The target is an HPr family phosphocarrier protein from Caproiciproducens.

Target sequence: MVQVRVMDRNGLHARPASRIAGIALAHPGAVYLEKDGVRCNAKKVMEIMGFNFIYGDLVSVIAPGRSGDQVEKSIGSVIMSSEDH

Starting nanobody, numbered sequentially along the chain: QVQLVETGGGLVQAGGSLRLSCVASGGTSGIHAVGWFRQAPGKERDFVAGIAFYGGPTYYQDSVKGRFTISRDNAKNTVYLQMNSLKPEDTAVYYCKAYVLEAGPYSEFYEVWGRGTLVTVSS

All structures and binding outcomes here are computed predictions, not measurements.

## Design 1: Tyr106 to Ser

Q: The starting nanobody is our first reference, the design to beat. What happens when its CDR3 takes the mutation Tyr106 to Ser?

A: Predicted binding is essentially unchanged, so the reference stays. Neither side chain has a steady contact with the target. A hydrogen bond from the binder's Lys65 to the target's Ser67 disappears at no apparent cost.

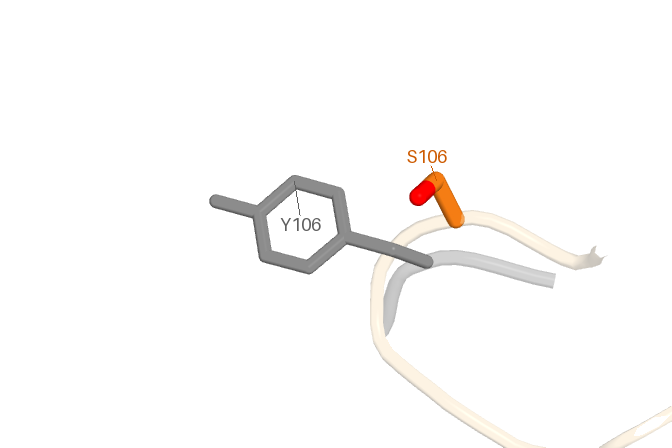
Tyr106 to Ser, with the old side chain in gray and the new in orange; target residues, blue in close-ups, are too distant to appear here. Each close-up shows one of several predicted models, with close polar atoms joined by dashes; the discussion ignores those that don't recur across predictions.

## Design 2: Tyr99 to Phe

Q: Tyr99 to Phe removes a single hydroxyl from CDR3. Does it matter?

A: The mutation is predicted to diminish binding sharply. Tyr99 rests against the target's Leu25, whereas the Phe version cannot be placed reliably on the target. The hydroxyl may matter, though the contacts do not show why.

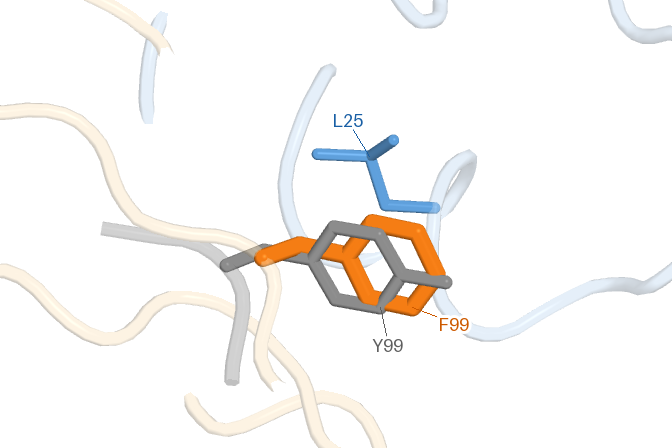
Tyr99 to Phe, beside the target's Leu25.

## Design 3: Tyr54 to Glu

Q: How does the nanobody fare with Tyr54 to Glu in CDR2?

A: This is predicted to diminish binding greatly. Tyr54 lies against the target's Arg19 and Val78, and with Glu no convincing complex emerges. Glu could in principle pair with arginine, but it probably cannot replace the broad surface of a ring.

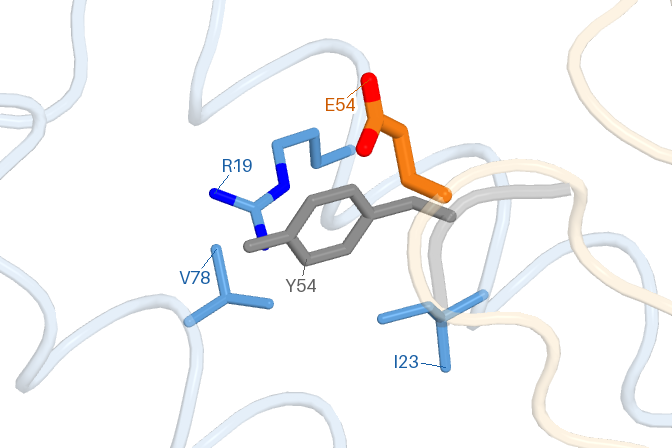
Tyr54 to Glu, with the target's Arg19, Ile23 and Val78.

## Design 4: Ala33 to Asn

Q: What does Ala33 to Asn do in CDR1?

A: Predicted binding diminishes steeply. The methyl group of Ala33 meets the target's Ala26, while the Asn variant has no clear position on the target. A larger, polar side chain is likely a poor fit for this close, nonpolar contact.

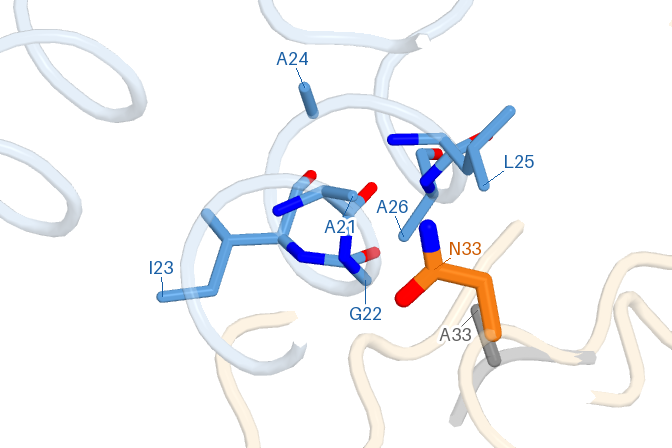
Ala33 to Asn, overlaid on the reference's pose, with target residues Ala21 through Ala26.

## Design 5: Tyr99 to Asn

Q: Back in CDR3, what about Tyr99 to Asn, which trades the ring for a small amide?

A: The swap is predicted to diminish binding severely. The modelled complex becomes uncertain, with nothing dependable replacing the tyrosine's contact with the target's Leu25. Asn can form hydrogen bonds, but is probably too short and polar to cover a leucine.

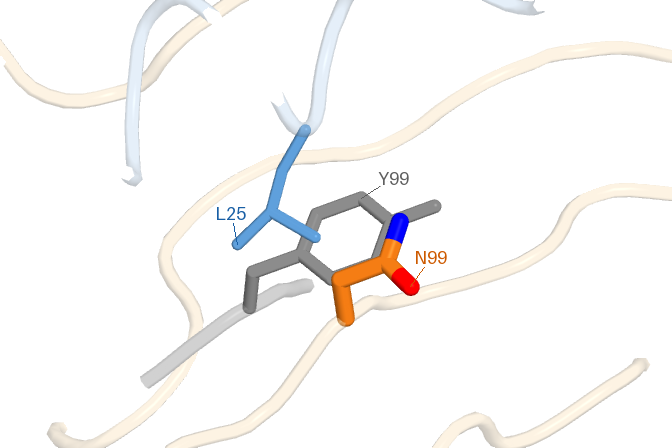
Tyr99 to Asn, next to the target's Leu25.

## Design 6: Ile51 to Asp

Q: Ile51 to Asp puts a negative charge in CDR2. What follows?

A: Binding is predicted to diminish markedly. Ile51 only grazes the target's Ala26, yet the Asp variant finds no trustworthy binding arrangement. So light a contact hardly explains the loss. This position usually faces a nanobody's core, so a charge may unsettle the loop.

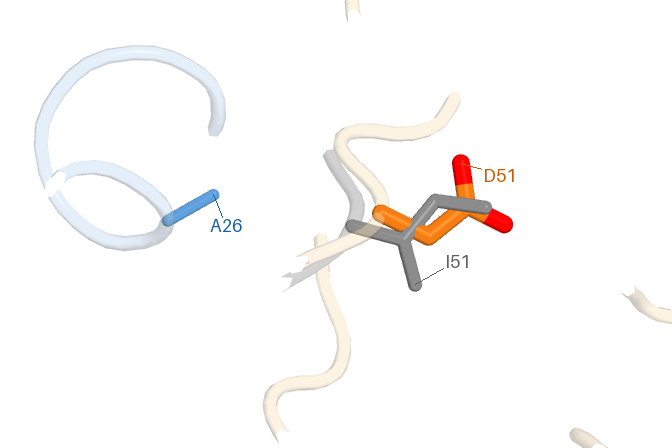
Ile51 to Asp, near the target's Ala26.

## Design 7: Tyr99 to Leu

Q: How does a purely aliphatic side chain do in CDR3, with Tyr99 to Leu?

A: It is predicted to diminish binding heavily. Leu might seem a natural partner for the target's Leu25, but the variant cannot be positioned with any certainty. With Phe, Asn and Leu all falling short, the site seems to need both ring and hydroxyl.

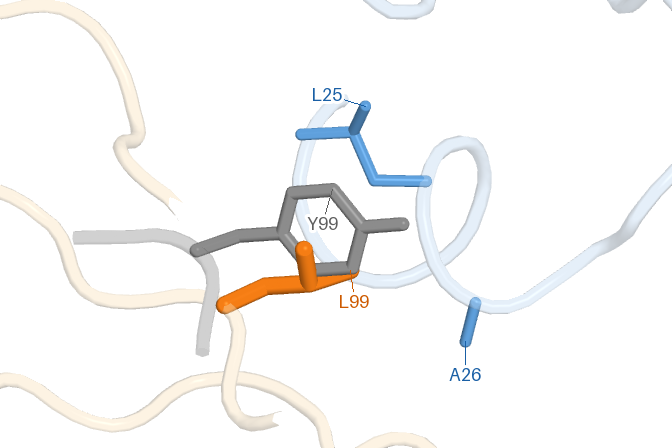
Tyr99 to Leu, with the target's Leu25 and Ala26.

## Design 8: Gly55 to Leu

Q: Gly55 to Leu adds a side chain to CDR2. What is the effect?

A: The mutation is predicted to boost binding strongly, and this design becomes the reference. Gly55 has no stable contact, while Leu brushes the target's Ser74, Ser77 and Val78. These light contacts do not fully explain so large a gain. Leu may extend the nonpolar surface beside the binder's Tyr54, or make the loop less flexible.

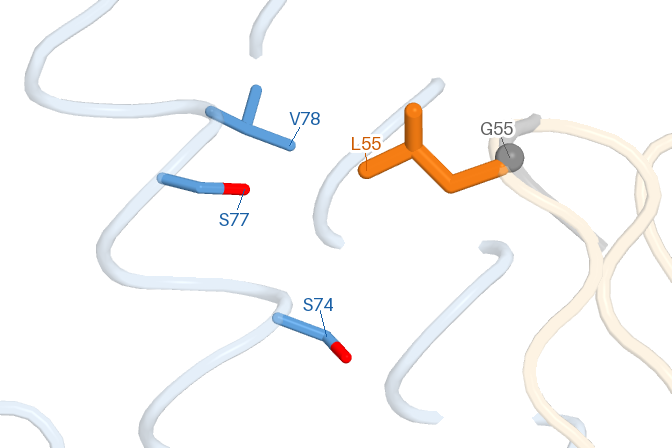
Gly55 to Leu, with the target's Ser74, Ser77 and Val78.

## Design 9: Tyr59 to Arg

Q: With Leu55 carried forward, what comes of Tyr59 to Arg in CDR2?

A: Predicted binding is greatly diminished. In the reference, Tyr59 nestles among the target's Ala26, His27, Gln70 and Val71. Arg yields no reliable complex, perhaps because a flexible, charged chain cannot fill that patch as a flat ring does.

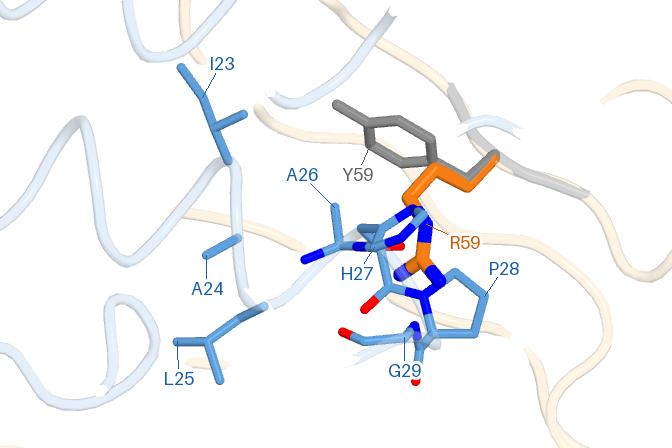
Tyr59 to Arg, overlaid on the reference's pose, with target residues Ile23 through Gly29.

## Design 10: Tyr54 to Phe

Q: What if CDR2 loses a hydroxyl through Tyr54 to Phe?

A: Binding is predicted to hold steady, and the reference keeps Tyr. Phe meets the same target residues, Arg19 and Val78. Set beside the Glu result, this suggests that the ring does the work at position 54.

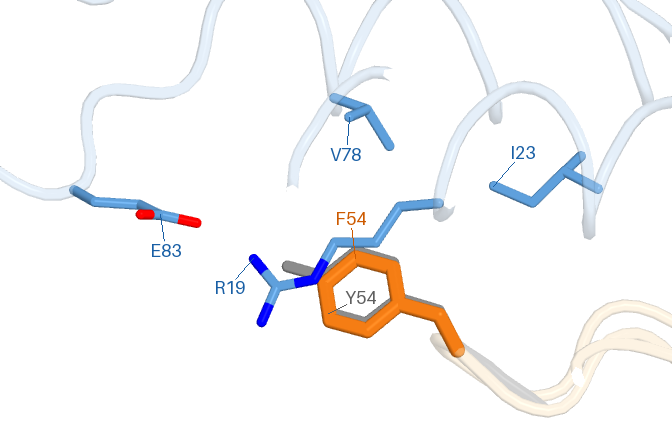
Tyr54 to Phe, with the target's Arg19, Ile23, Val78 and Glu83.

## Design 11: Tyr59 to Leu

Q: Tyr59 to Leu replaces a CDR2 ring with a branched, nonpolar group. How does it compare?

A: It is predicted to diminish binding substantially. Where Tyr spans the target's Ala26, His27, Gln70 and Val71, Leu leaves the nanobody's placement in doubt. Hydrophobicity alone appears insufficient without the ring's reach and shape.

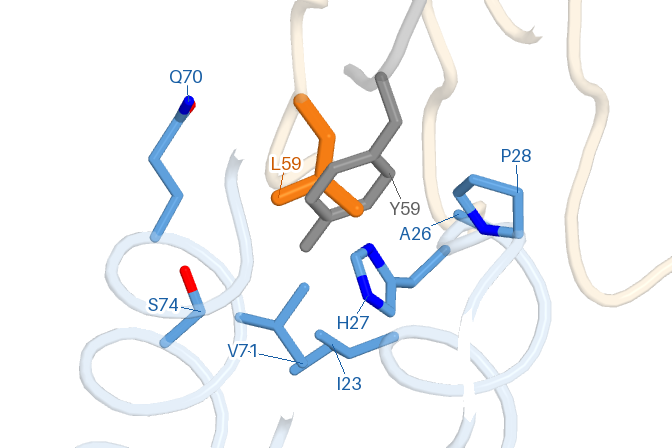
Tyr59 to Leu, with target residues including Ala26, His27, Gln70 and Val71.

## Design 12: Leu101 to Tyr

Q: What does extra bulk do in CDR3, with Leu101 to Tyr?

A: Predicted binding stays about level, and the mutation is not kept. Both side chains sit against the target's Ser18 and Val45. There seems to be room for a ring, but it picks up no new partner.

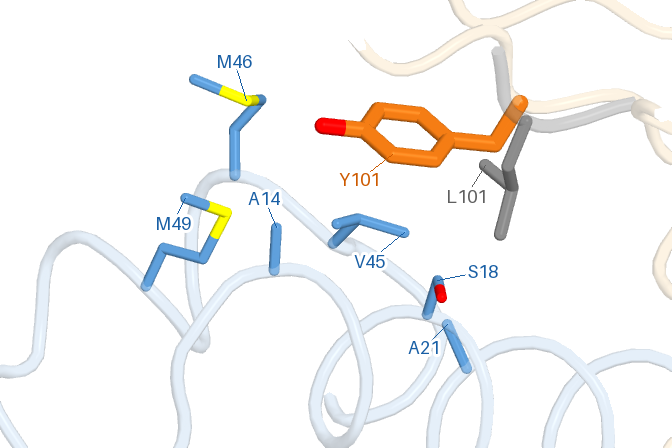
Leu101 to Tyr, with target residues including Ser18 and Val45.

## Design 13: Ala103 to Val

Q: Further along CDR3, how does Ala103 to Val turn out?

A: It is predicted to boost binding, giving a new reference with both Leu55 and Val103. Ala103 makes no lasting contact, but Val reaches the target's Ala14, Val45 and Met49. Covering this nonpolar patch plausibly accounts for the gain.

Nearby binder residues adjust. Leu101 leaves the target's Val45 for Ala21 and Leu25, and the binder's Phe109 lets go of Leu25.

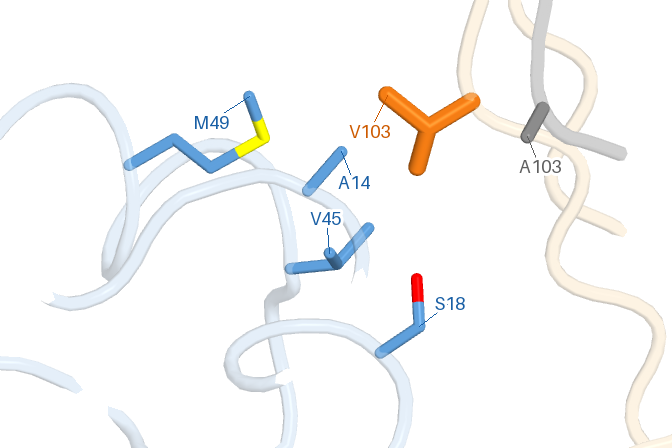
Ala103 to Val, with the target's Ala14, Ser18, Val45 and Met49.

## Design 14: Tyr59 to Gln

Q: Tyr59 to Gln puts a neutral amide in CDR2. What is the result?

A: Binding is predicted to diminish drastically. Tyr59 still lies against the target's Ala26, His27, Gln70 and Val71 in the reference, and the Gln variant has no well-defined binding position. An amide offers hydrogen bonds but probably too little packing surface.

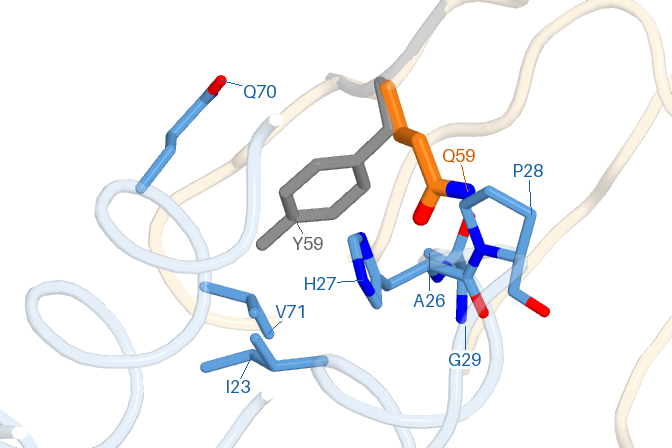
Tyr59 to Gln, overlaid on the reference's pose, with target residues including Ala26, His27, Gln70 and Val71.

## Design 15: His32 to Tyr

Q: What happens when CDR1 exchanges one ring for another, His32 to Tyr?

A: The exchange is predicted to boost binding, and Tyr32 joins Leu55 and Val103 in the reference. His32 contacts only the target's Ser18, while Tyr also covers Ala21 and Gly22. Such small residues leave a shallow surface on the helix, which likely suits a larger ring.

The nanobody also shifts on the target. Its framework Phe47 gains the target's Ala26, and its Leu101 and Phe109 both reach the target's Ala14. Binder residues Ala33, Pro57 and Leu101 lose the target's Ala26, Ile23 and Ala21, respectively. Some of the benefit may come from this repositioning.

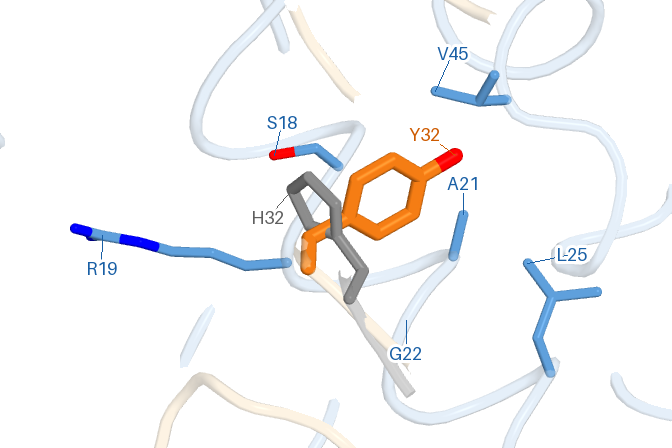
His32 to Tyr, with target residues including Ser18, Ala21 and Gly22.

## Design 16: Phe109 to Tyr

Q: Phe109 to Tyr adds a hydroxyl to CDR3. How does the design respond?

A: Predicted binding diminishes sharply. Phe109 now sits among the target's Ala14, Ser18, Val45, Met46 and Met49, of which Tyr keeps only Val45 and Met46. A hydroxyl is probably costly to bury in so nonpolar a patch.

The changes spread. Binder residues Tyr32, Ala52 and Tyr59 gain the target's Val45, Gly22 and Pro28, respectively. However, the binder's Phe47 loses the target's Ala26 and Pro28, and Tyr59 loses the target's Val71.

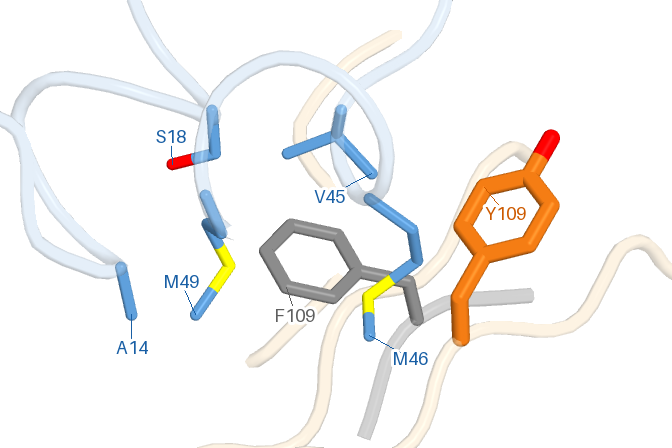
Phe109 to Tyr, with the target's Ala14, Ser18, Val45, Met46 and Met49.

## Design 17: Tyr59 to Arg, on the current reference

Q: How does Tyr59 to Arg behave now that Val103 and Tyr32 are present?

A: Again it is predicted to diminish binding greatly. Tyr59 now contacts the target's Ile23, Ala26, His27 and Val71, while Arg meets just Ala26 and Pro28. Losing Ile23 and Val71 suggests that the charged chain cannot reproduce the ring's nonpolar packing.

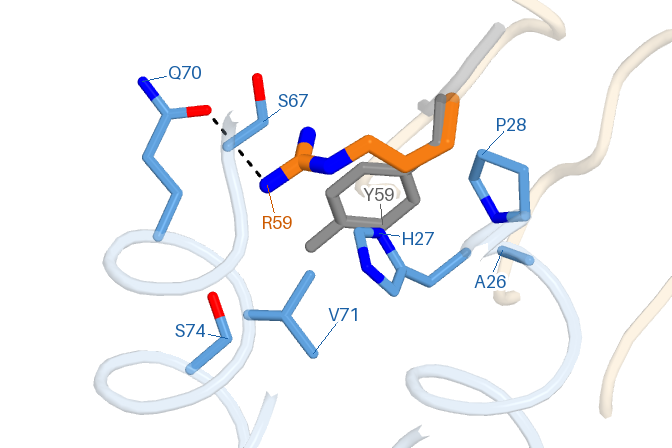
Tyr59 to Arg, with target residues including Ala26, His27, Pro28 and Val71.

## Design 18: Tyr59 to Gln, on the current reference

Q: What does Tyr59 to Gln do in this same setting?

A: Binding is predicted to diminish steeply, so the reference stands. Gln keeps the target's Ala26 and His27 and adds Pro28, but gives up Ile23 and Val71. The binder's Pro57 regains the target's Ile23, apparently too little to make up for the missing ring.

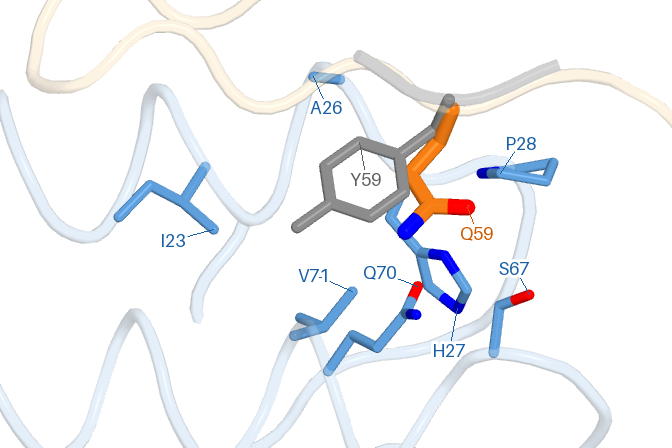
Tyr59 to Gln, with target residues including Ile23, Ala26, His27, Pro28 and Val71.

## What this target wants

The best design combines Gly55 to Leu, Ala103 to Val and His32 to Tyr. Together they are predicted to boost binding greatly over the start, and the interface is modelled with confidence.

Final sequence: QVQLVETGGGLVQAGGSLRLSCVASGGTSGIYAVGWFRQAPGKERDFVAGIAFYLGPTYYQDSVKGRFTISRDNAKNTVYLQMNSLKPEDTAVYYCKAYVLEVGPYSEFYEVWGRGTLVTVSS

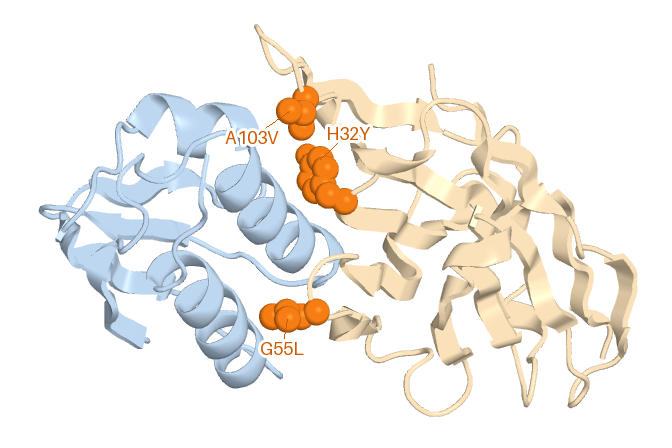
The final complex, with the target in pale blue, the binder in pale orange and the side chains that differ from the start as orange spheres.

The predictions favor aromatic rings laid against a largely helical target surface. In CDR2, they favor Tyr59 against the target's Ile23, Ala26, His27 and Val71, and either Tyr or Phe at position 54 against the target's Arg19 and Val78. In CDR1, Tyr32 suits the target's small Ser18, Ala21 and Gly22. In CDR3, Tyr99 covers the target's Leu25, and Phe109 occupies the target's patch around Val45, Met46 and Met49. Each hydroxyl needs its own judgment: it appears necessary at 99, optional at 54 and harmful at 109.

Nonpolar binder residues fill in around these rings. Ala33 meets the target's Gly22, Ala52 its Ile23, and framework Phe47 its Ala26 to Pro28 stretch. Leu101 lies on the target's Ala14 and Ser18, and Tyr is tolerated there in an earlier reference. The predictions also favor Leu55 and Val103, both at sites that begin without steady contacts, although neither is among the main contacts of the final model.

The predictions argue against replacing the rings at 54, 59 or 99 with non-aromatic side chains, enlarging Ala33 to Asn, or putting Asp in place of Ile51.